# Mutating a minibinder against a DUF3368 protein

The target is a DUF3368 domain-containing protein from Cyanophyceae, and the sequence used may represent just one domain of it. Its site is a largely helical, hydrophobic surface bordered by a strand and loops.

Target sequence: MIVISDTSALANLAVVDHLWLLEVIYEKLIIPESVAREITMATNPQISAIVQLDWIQTRCLSTNGYHLARQLQR

Starting minibinder, 80 residues: MLRIRLDRENKTATLDRNGRRRVIPFEEAEVLEDPDRRAYALRLPDGTTPAIIFEPGAVQIFVYNKNGEEIVAVTIREVN

Folding the sequences together gives this model.
Amino acid sequence: MIVISDTSALANLAVVDHLWLLEVIYEKLIIPESVAREITMATNPQISAIVQLDWIQTRCLSTNGYHLARQLQR
Amino acid sequence: MLRIRLDRENKTATLDRNGRRRVIPFEEAEVLEDPDRRAYALRLPDGTTPAIIFEPGAVQIFVYNKNGEEIVAVTIREVN
Repeated sequence: MIVISDTSALANLAVVDHLWLLEVIYEKLIIPESVAREITMATNPQISAIVQLDWIQTRCLSTNGYHLARQLQR
Repeated sequence: MLRIRLDRENKTATLDRNGRRRVIPFEEAEVLEDPDRRAYALRLPDGTTPAIIFEPGAVQIFVYNKNGEEIVAVTIREVN
């Protein structure tokens, strides 16, 4: 499990139908709420549908939340 | 860990993570290894070529289109 804060990484893989690579490599992803909002507002349905994937979880990652996620090291 | 095995006769790659397996077809495959890195490139039936590079502390992913142009470059830094 890994936290991804780069919206363009997710979008760029999704538009070429290769987002599944991240599922295979990491099993589950965590994305910050700000990233999820950016994705949801995209006009391309390949991008806006990313938040619906069951292996991608949206979390509010404040500074403290980010530190906790790192300490858990999934 | 993710293990990738290539069957070049049947042109399939088996991706195995903790006993969970996914089998994908490929048209061409390249594997490169050196002491610090392991890299896989698989040209898929849709004409694109994902390349995955496993490094200490990072995974890099590139995707090339059917003309060999890089259309995606992503680096994921892993924290321990």

The target's helices present the aliphatic side chains L13, V16, L21, V24 and I25 among the rings of H18, W20 and Y26, with acidic E23 and E27 nearby. The binder meets them mainly with its strands. Every structure and outcome here is computed by structure prediction, and none has been measured.

## Variant 1: I71V

Binder I71, in strand 8, rests against target V16. Shortening it to valine is predicted to be tolerated. The contact survives, so the deleted methyl group probably adds little. The starting design stays in place.

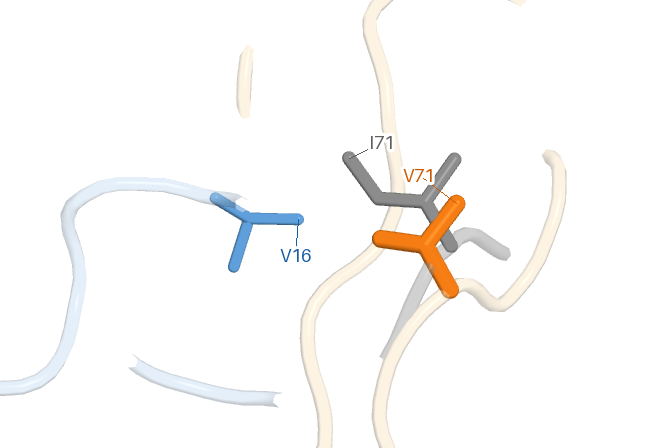
Binder mutation I71V beside target V16, with the old side chain gray, the new one orange and the target blue. These views use one predicted model apiece and draw its polar contacts as dashes; some don't hold up in repeat predictions, and the text doesn't count them.

## Variant 2: V63Y

In strand 7, binder V63 touches target V16 and H18. Tyrosine here is predicted to weaken binding and is dropped. The complex cannot be modelled reliably, leaving the new contacts unknown, but a large ring may not fit where valine sits.

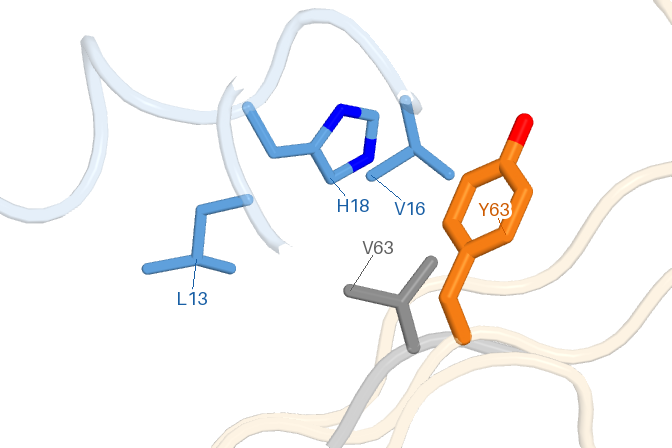
V63Y with target L13, V16 and H18.

## Variant 3: L44Y and N80H

Binder L44, in strand 5, grazes target H18 and W20, while the terminal N80 has no lasting partner. Predicted binding is essentially unchanged, and neither mutation is kept. Y44 lies against target H18 and binder H80 stays free, but binder T48 loses its hydrogen bond to H18. The gain and loss may cancel.

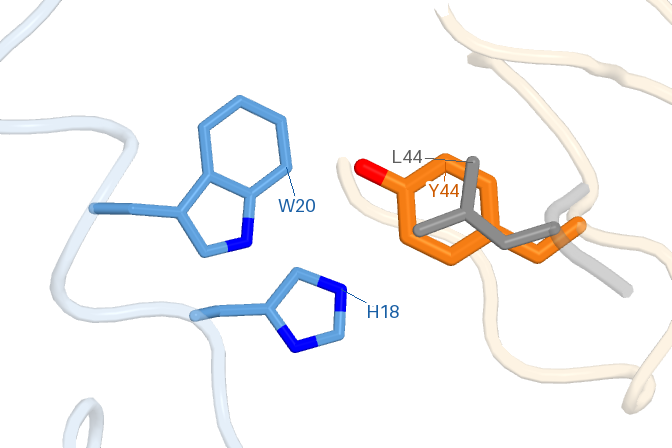
L44Y with target H18 and W20.

## Variant 4: R17I

Binder R17, in strand 2, lies along target I25, Y26 and E27, hydrogen-bonding to the I25 backbone and forming a salt bridge with E27. The mutation is predicted to be neutral and is not adopted. Isoleucine gives up all of these interactions and touches target V24 instead; this hydrophobic contact may compensate.

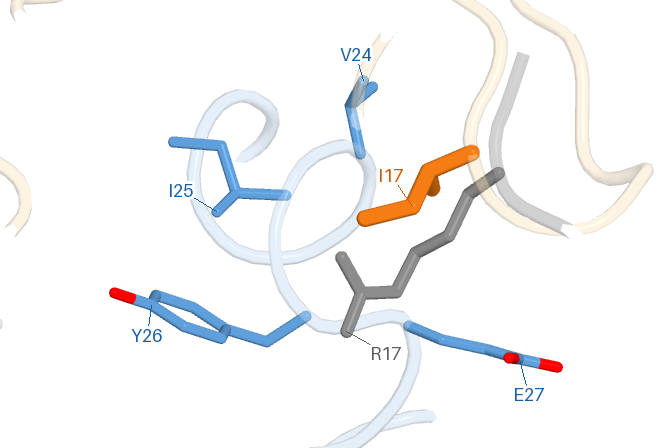
R17I with target V24, I25, Y26 and E27.

## Variant 5: I71L

Binder I71, the partner of target V16, now becomes its isomer leucine. This is predicted to strengthen binding, and the variant becomes the best design so far. L71 has the same partner, so the contacts do not explain the gain. Branching farther from the backbone may allow a closer fit.

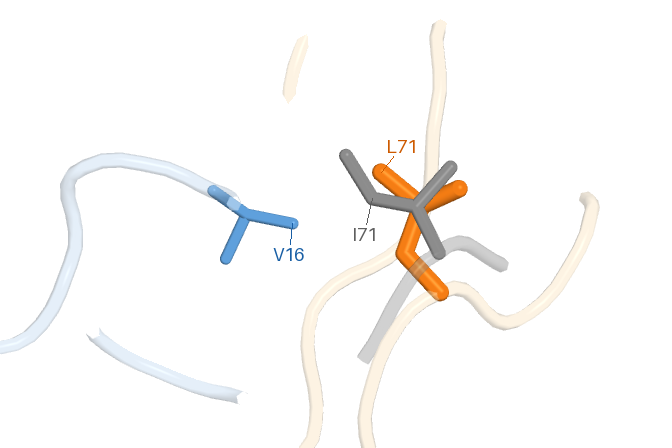
I71L beside target V16.

## Variant 6: L15Y and V59M

Binder L15, in strand 2, meets target V24, and binder V59, in strand 7, meets target Y26. Together the mutations are predicted to impair binding and are discarded. Y15 keeps its partner, M59 adds target I25, and binder I76 gains target L22. However, binder I61 loses target I25, and binder E78 loses its contact and hydrogen bond with target Y26. Methionine may crowd its neighbours, though tyrosine could also be responsible.

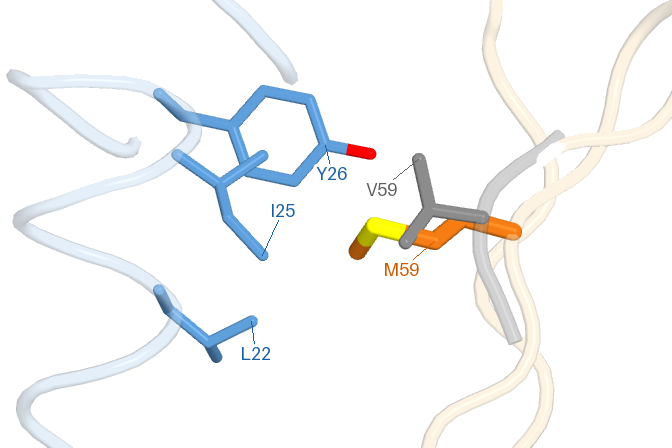
V59M with target L22, I25 and Y26.

## Variant 7: I52L

From strand 6, binder I52 presses against target I25. Leucine is predicted to leave binding about the same, so isoleucine stays. L52 holds that contact, and binder I76 picks up target L22. Either aliphatic shape seems to suit this spot.

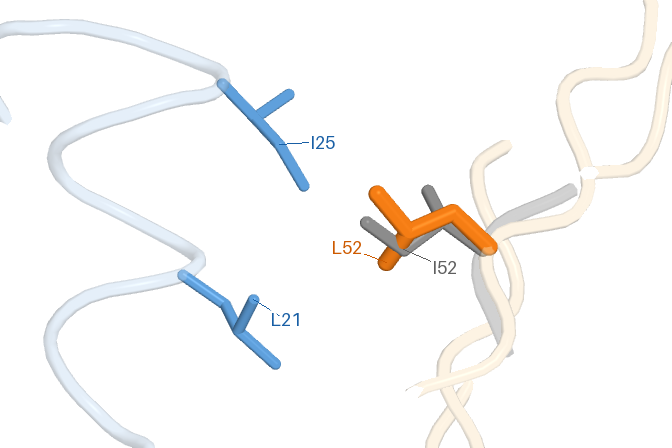
I52L with target L21 and I25.

## Variant 8: L15F and V63I

Binder L15 contacts target V24, while binder V63 contacts target V16 and H18. Enlarging both is predicted to improve binding, and the pair joins I71L in the best design so far.

F15 stays on target V24, and I63 now touches target L13 and H18. Elsewhere, binder I76 gains target L22, and binder V79 forms a backbone hydrogen bond with target V3. Binder P50, I61 and V72 lose target H18, I25 and L13, respectively. The added hydrophobic bulk may reseat the binder, but neither mutation can be credited alone.

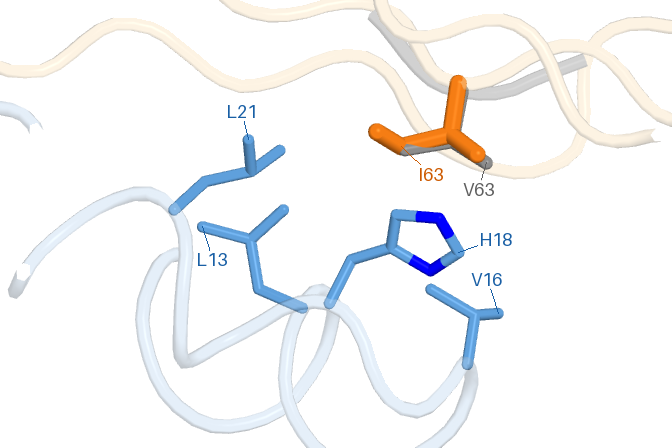
V63I with target L13, V16, H18 and L21.

## Variant 9: R21E

Binder R21, in strand 3, makes no consistent contact with the target. Reversing its charge is predicted to be tolerated. Glutamate is equally unengaged, which probably explains the indifference, and it is not carried forward.

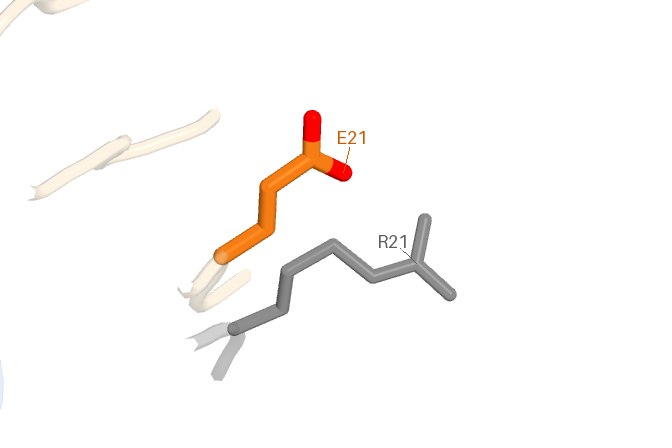
R21E, with no target residue near enough to draw.

## Variant 10: I76L

In strand 8, binder I76 nestles among target I4, L22 and Y26. The swap is predicted to be damaging, so isoleucine remains. L76 keeps I4 and Y26 but loses L22. Although binder V72 regains target L13, binder E78 leaves target Y26, and the backbone bond to target V3 disappears. Isoleucine's shape may help position the binder's tail.

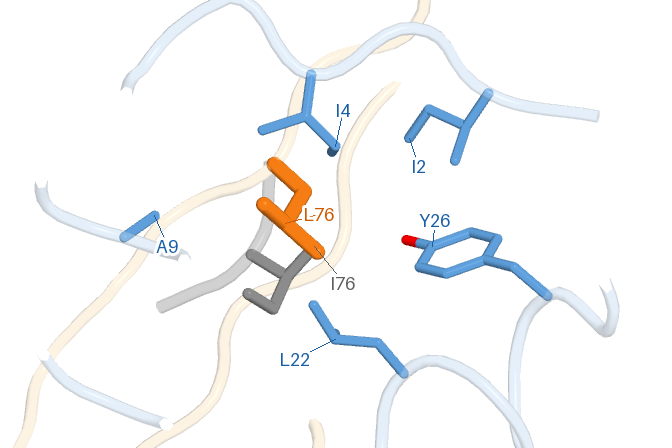
I76L with target I2, I4, A9, L22 and Y26.

## Variant 11: L44T

In the best design so far, binder L44 leans on target W20. Threonine is predicted to weaken binding and is set aside. It finds no stable partner, and the bond from binder V79 to target V3 is lost too. This smaller, more polar side chain probably cannot cover the indole ring.

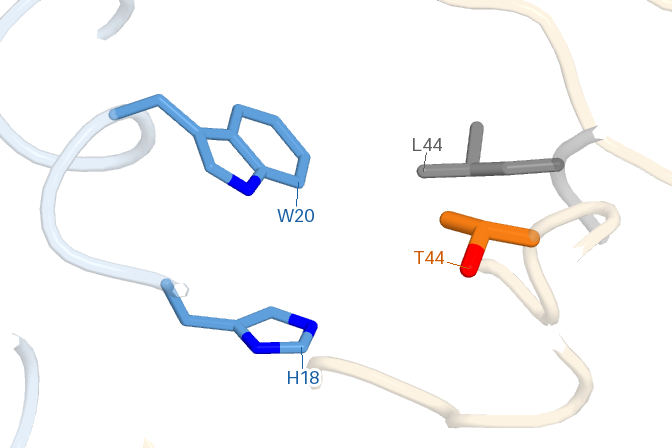
L44T with target H18 and W20.

## Variant 12: T48L, E78V and V79M

Binder T48, in strand 6, hydrogen-bonds to target H18. In the binder's tail, E78 touches target I2 and hydrogen-bonds to target Y26, while V79 pairs with the backbone of target V3. The combination is predicted to impair binding severely and is rejected.

L48 still touches H18, but its side chain cannot hydrogen-bond. V78 disengages, and M79 only brushes target R74. Losing polar anchors in separate regions is a likely cause, though each mutation's share is unknown.

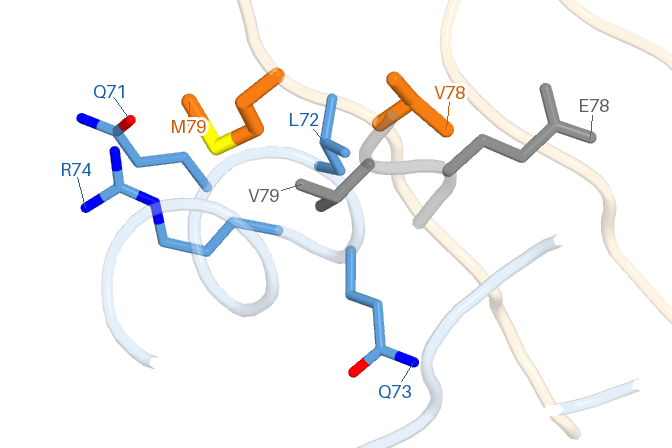
V79M and E78V with target Q71, L72, Q73 and R74, the old binder overlaid on the new pose.

## Variant 13: R17Y, I24L and I76L

Binder R17 bonds to the backbone of target I25 and touches target E27. Binder I24, in strand 3, meets target W20, and binder I76 meets target I4, L22 and Y26. Changing all three is predicted to weaken binding greatly, and none is retained.

Y17 trades arginine's interactions for target I2 and Y26, while L24 keeps W20. L76 again loses L22, and the tail's hydrogen bonds vanish, despite new hydrophobic contacts elsewhere. Since I76L is unfavourable alone, it probably explains part of the decline, with the other mutations deepening it.

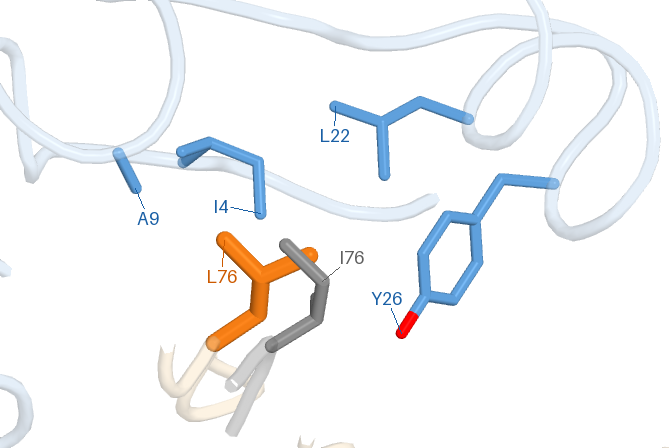
I76L with target I4, A9, L22 and Y26.

## Variant 14: D46T and I61V

Binder D46, in a loop, skims target H18, and binder I61, in strand 7, contacts target L13. The prediction is for little change in binding, and the pair is not adopted. T46 has no persistent partner and V61 scarcely reaches L13, suggesting that neither original contact is critical.

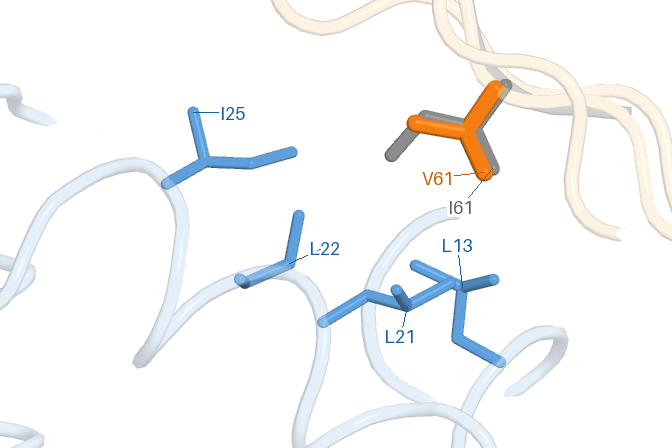
I61V with target L13, L21, L22 and I25.

## Variant 15: R17K and V72N

Binder R17 engages target E27 and the I25 backbone; binder V72, in strand 8, touches target N12 and V16. These mutations are predicted to be damaging and are left behind. K17 makes only glancing contacts, while N72 keeps valine's partners and adds a hydrogen bond to the N12 backbone. Lysine may lose arginine's grip without the compensation isoleucine offered, or burying an amide beside target V16 may be costly.

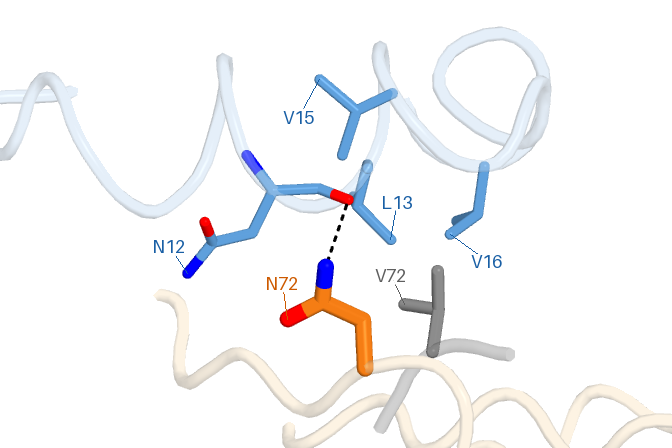
V72N with target N12, L13, V15 and V16.

## Variant 16: T75L

Binder T75 lies in strand 8 without a regular target partner. Leucine is predicted to make no appreciable difference to binding and is not kept. It just reaches target D6 and A9, probably burying too little surface to matter.

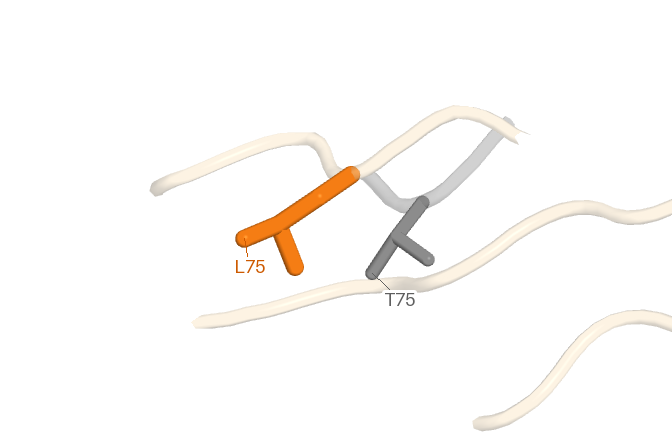
T75L, with no target residue close enough to show.

## Variant 17: L2Y and I63P

Binder L2, in the N-terminal loop, touches target I25, and binder I63 touches target L13 and H18. This pair is predicted to be highly damaging and is discarded. Y2 extends to target Y26, but P63 loses L13, and binder R17 loses its bond to target I25. Binder F15 and P50 gain contacts, apparently to little avail. Proline lacks a backbone NH and may disrupt strand 7, although tyrosine could also displace R17.

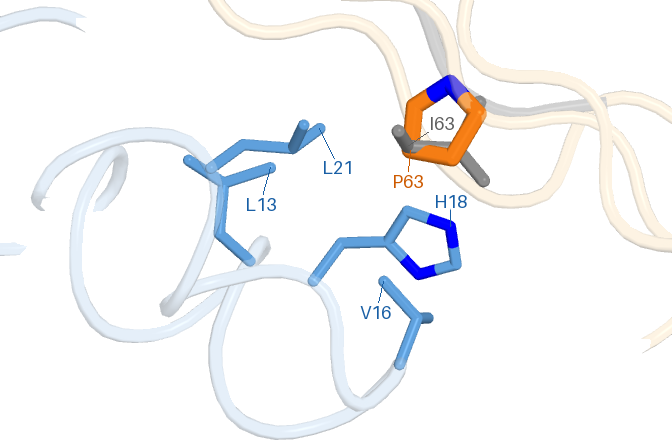
I63P with target L13, V16, H18 and L21.

## Variant 18: I52L, V72A and V79P

Binder I52 contacts target I25, binder V72 contacts target N12 and V16, and binder V79 bonds to the backbone of target V3. The combination is predicted to be advantageous, and all three mutations are kept.

L52 stays on I25, A72 largely withdraws from its partners, and P79 exchanges the hydrogen bond for contact with target I2. Proline may stiffen the tail, or alanine may relieve crowding. I52L was neutral alone in an earlier design, but the contributions here cannot be separated.

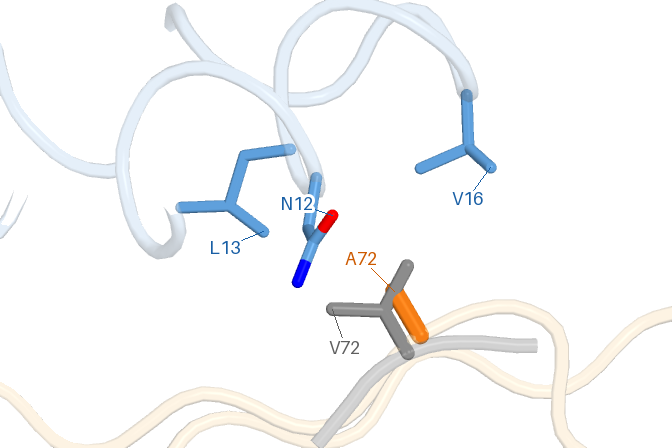
V72A with target N12, L13 and V16.

## The final design

Variant 18 is the best overall, carrying L15F, I52L, V63I, I71L, V72A and V79P. It is predicted to bind far better than the starting design, and its interface is modelled with confidence.

Final sequence: MLRIRLDRENKTATFDRNGRRRVIPFEEAEVLEDPDRRAYALRLPDGTTPALIFEPGAVQIFIYNKNGEELAAVTIREPN

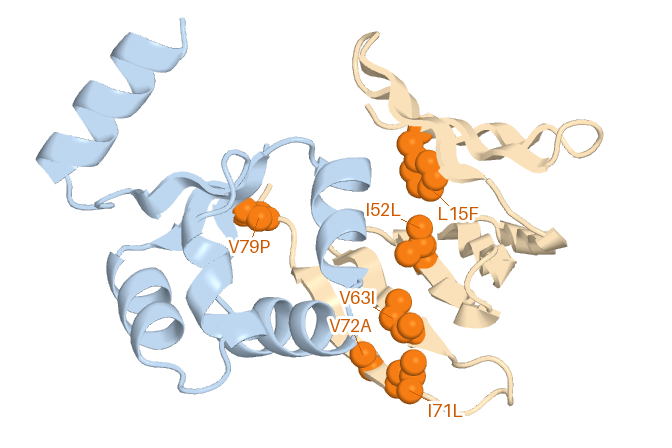
The final complex, with the target pale blue, the binder pale orange and side chains that differ from the start as orange spheres.

## What this target wants from a binder

The predictions favor a hydrophobic face with carefully matched shapes. Binder L71 covers target V16, binder I63 meets target L13 and H18, and binder I76 spans target I4, L22 and Y26. Isomers are not always interchangeable: leucine is preferred at 71, isoleucine at 76, and either serves at 52. Binder F15 on target V24, binder I24 and L44 on target W20, and binder V74 on target A9 and L13 extend this face.

Around it, the favored design keeps hydrogen bonds from binder R17, T48 and E78 to the target's I25 backbone, H18 and Y26, respectively, although the first two can be traded away in some variants. Binder R20 and R22 form salt bridges with target E27 and E23, untested by mutation.

The predictions disfavor tyrosine at binder position 63, threonine at 44 and leucine at 76. With less certainty, because the mutations came in groups, they also argue against proline at 63 and against making both 48 and 78 hydrophobic.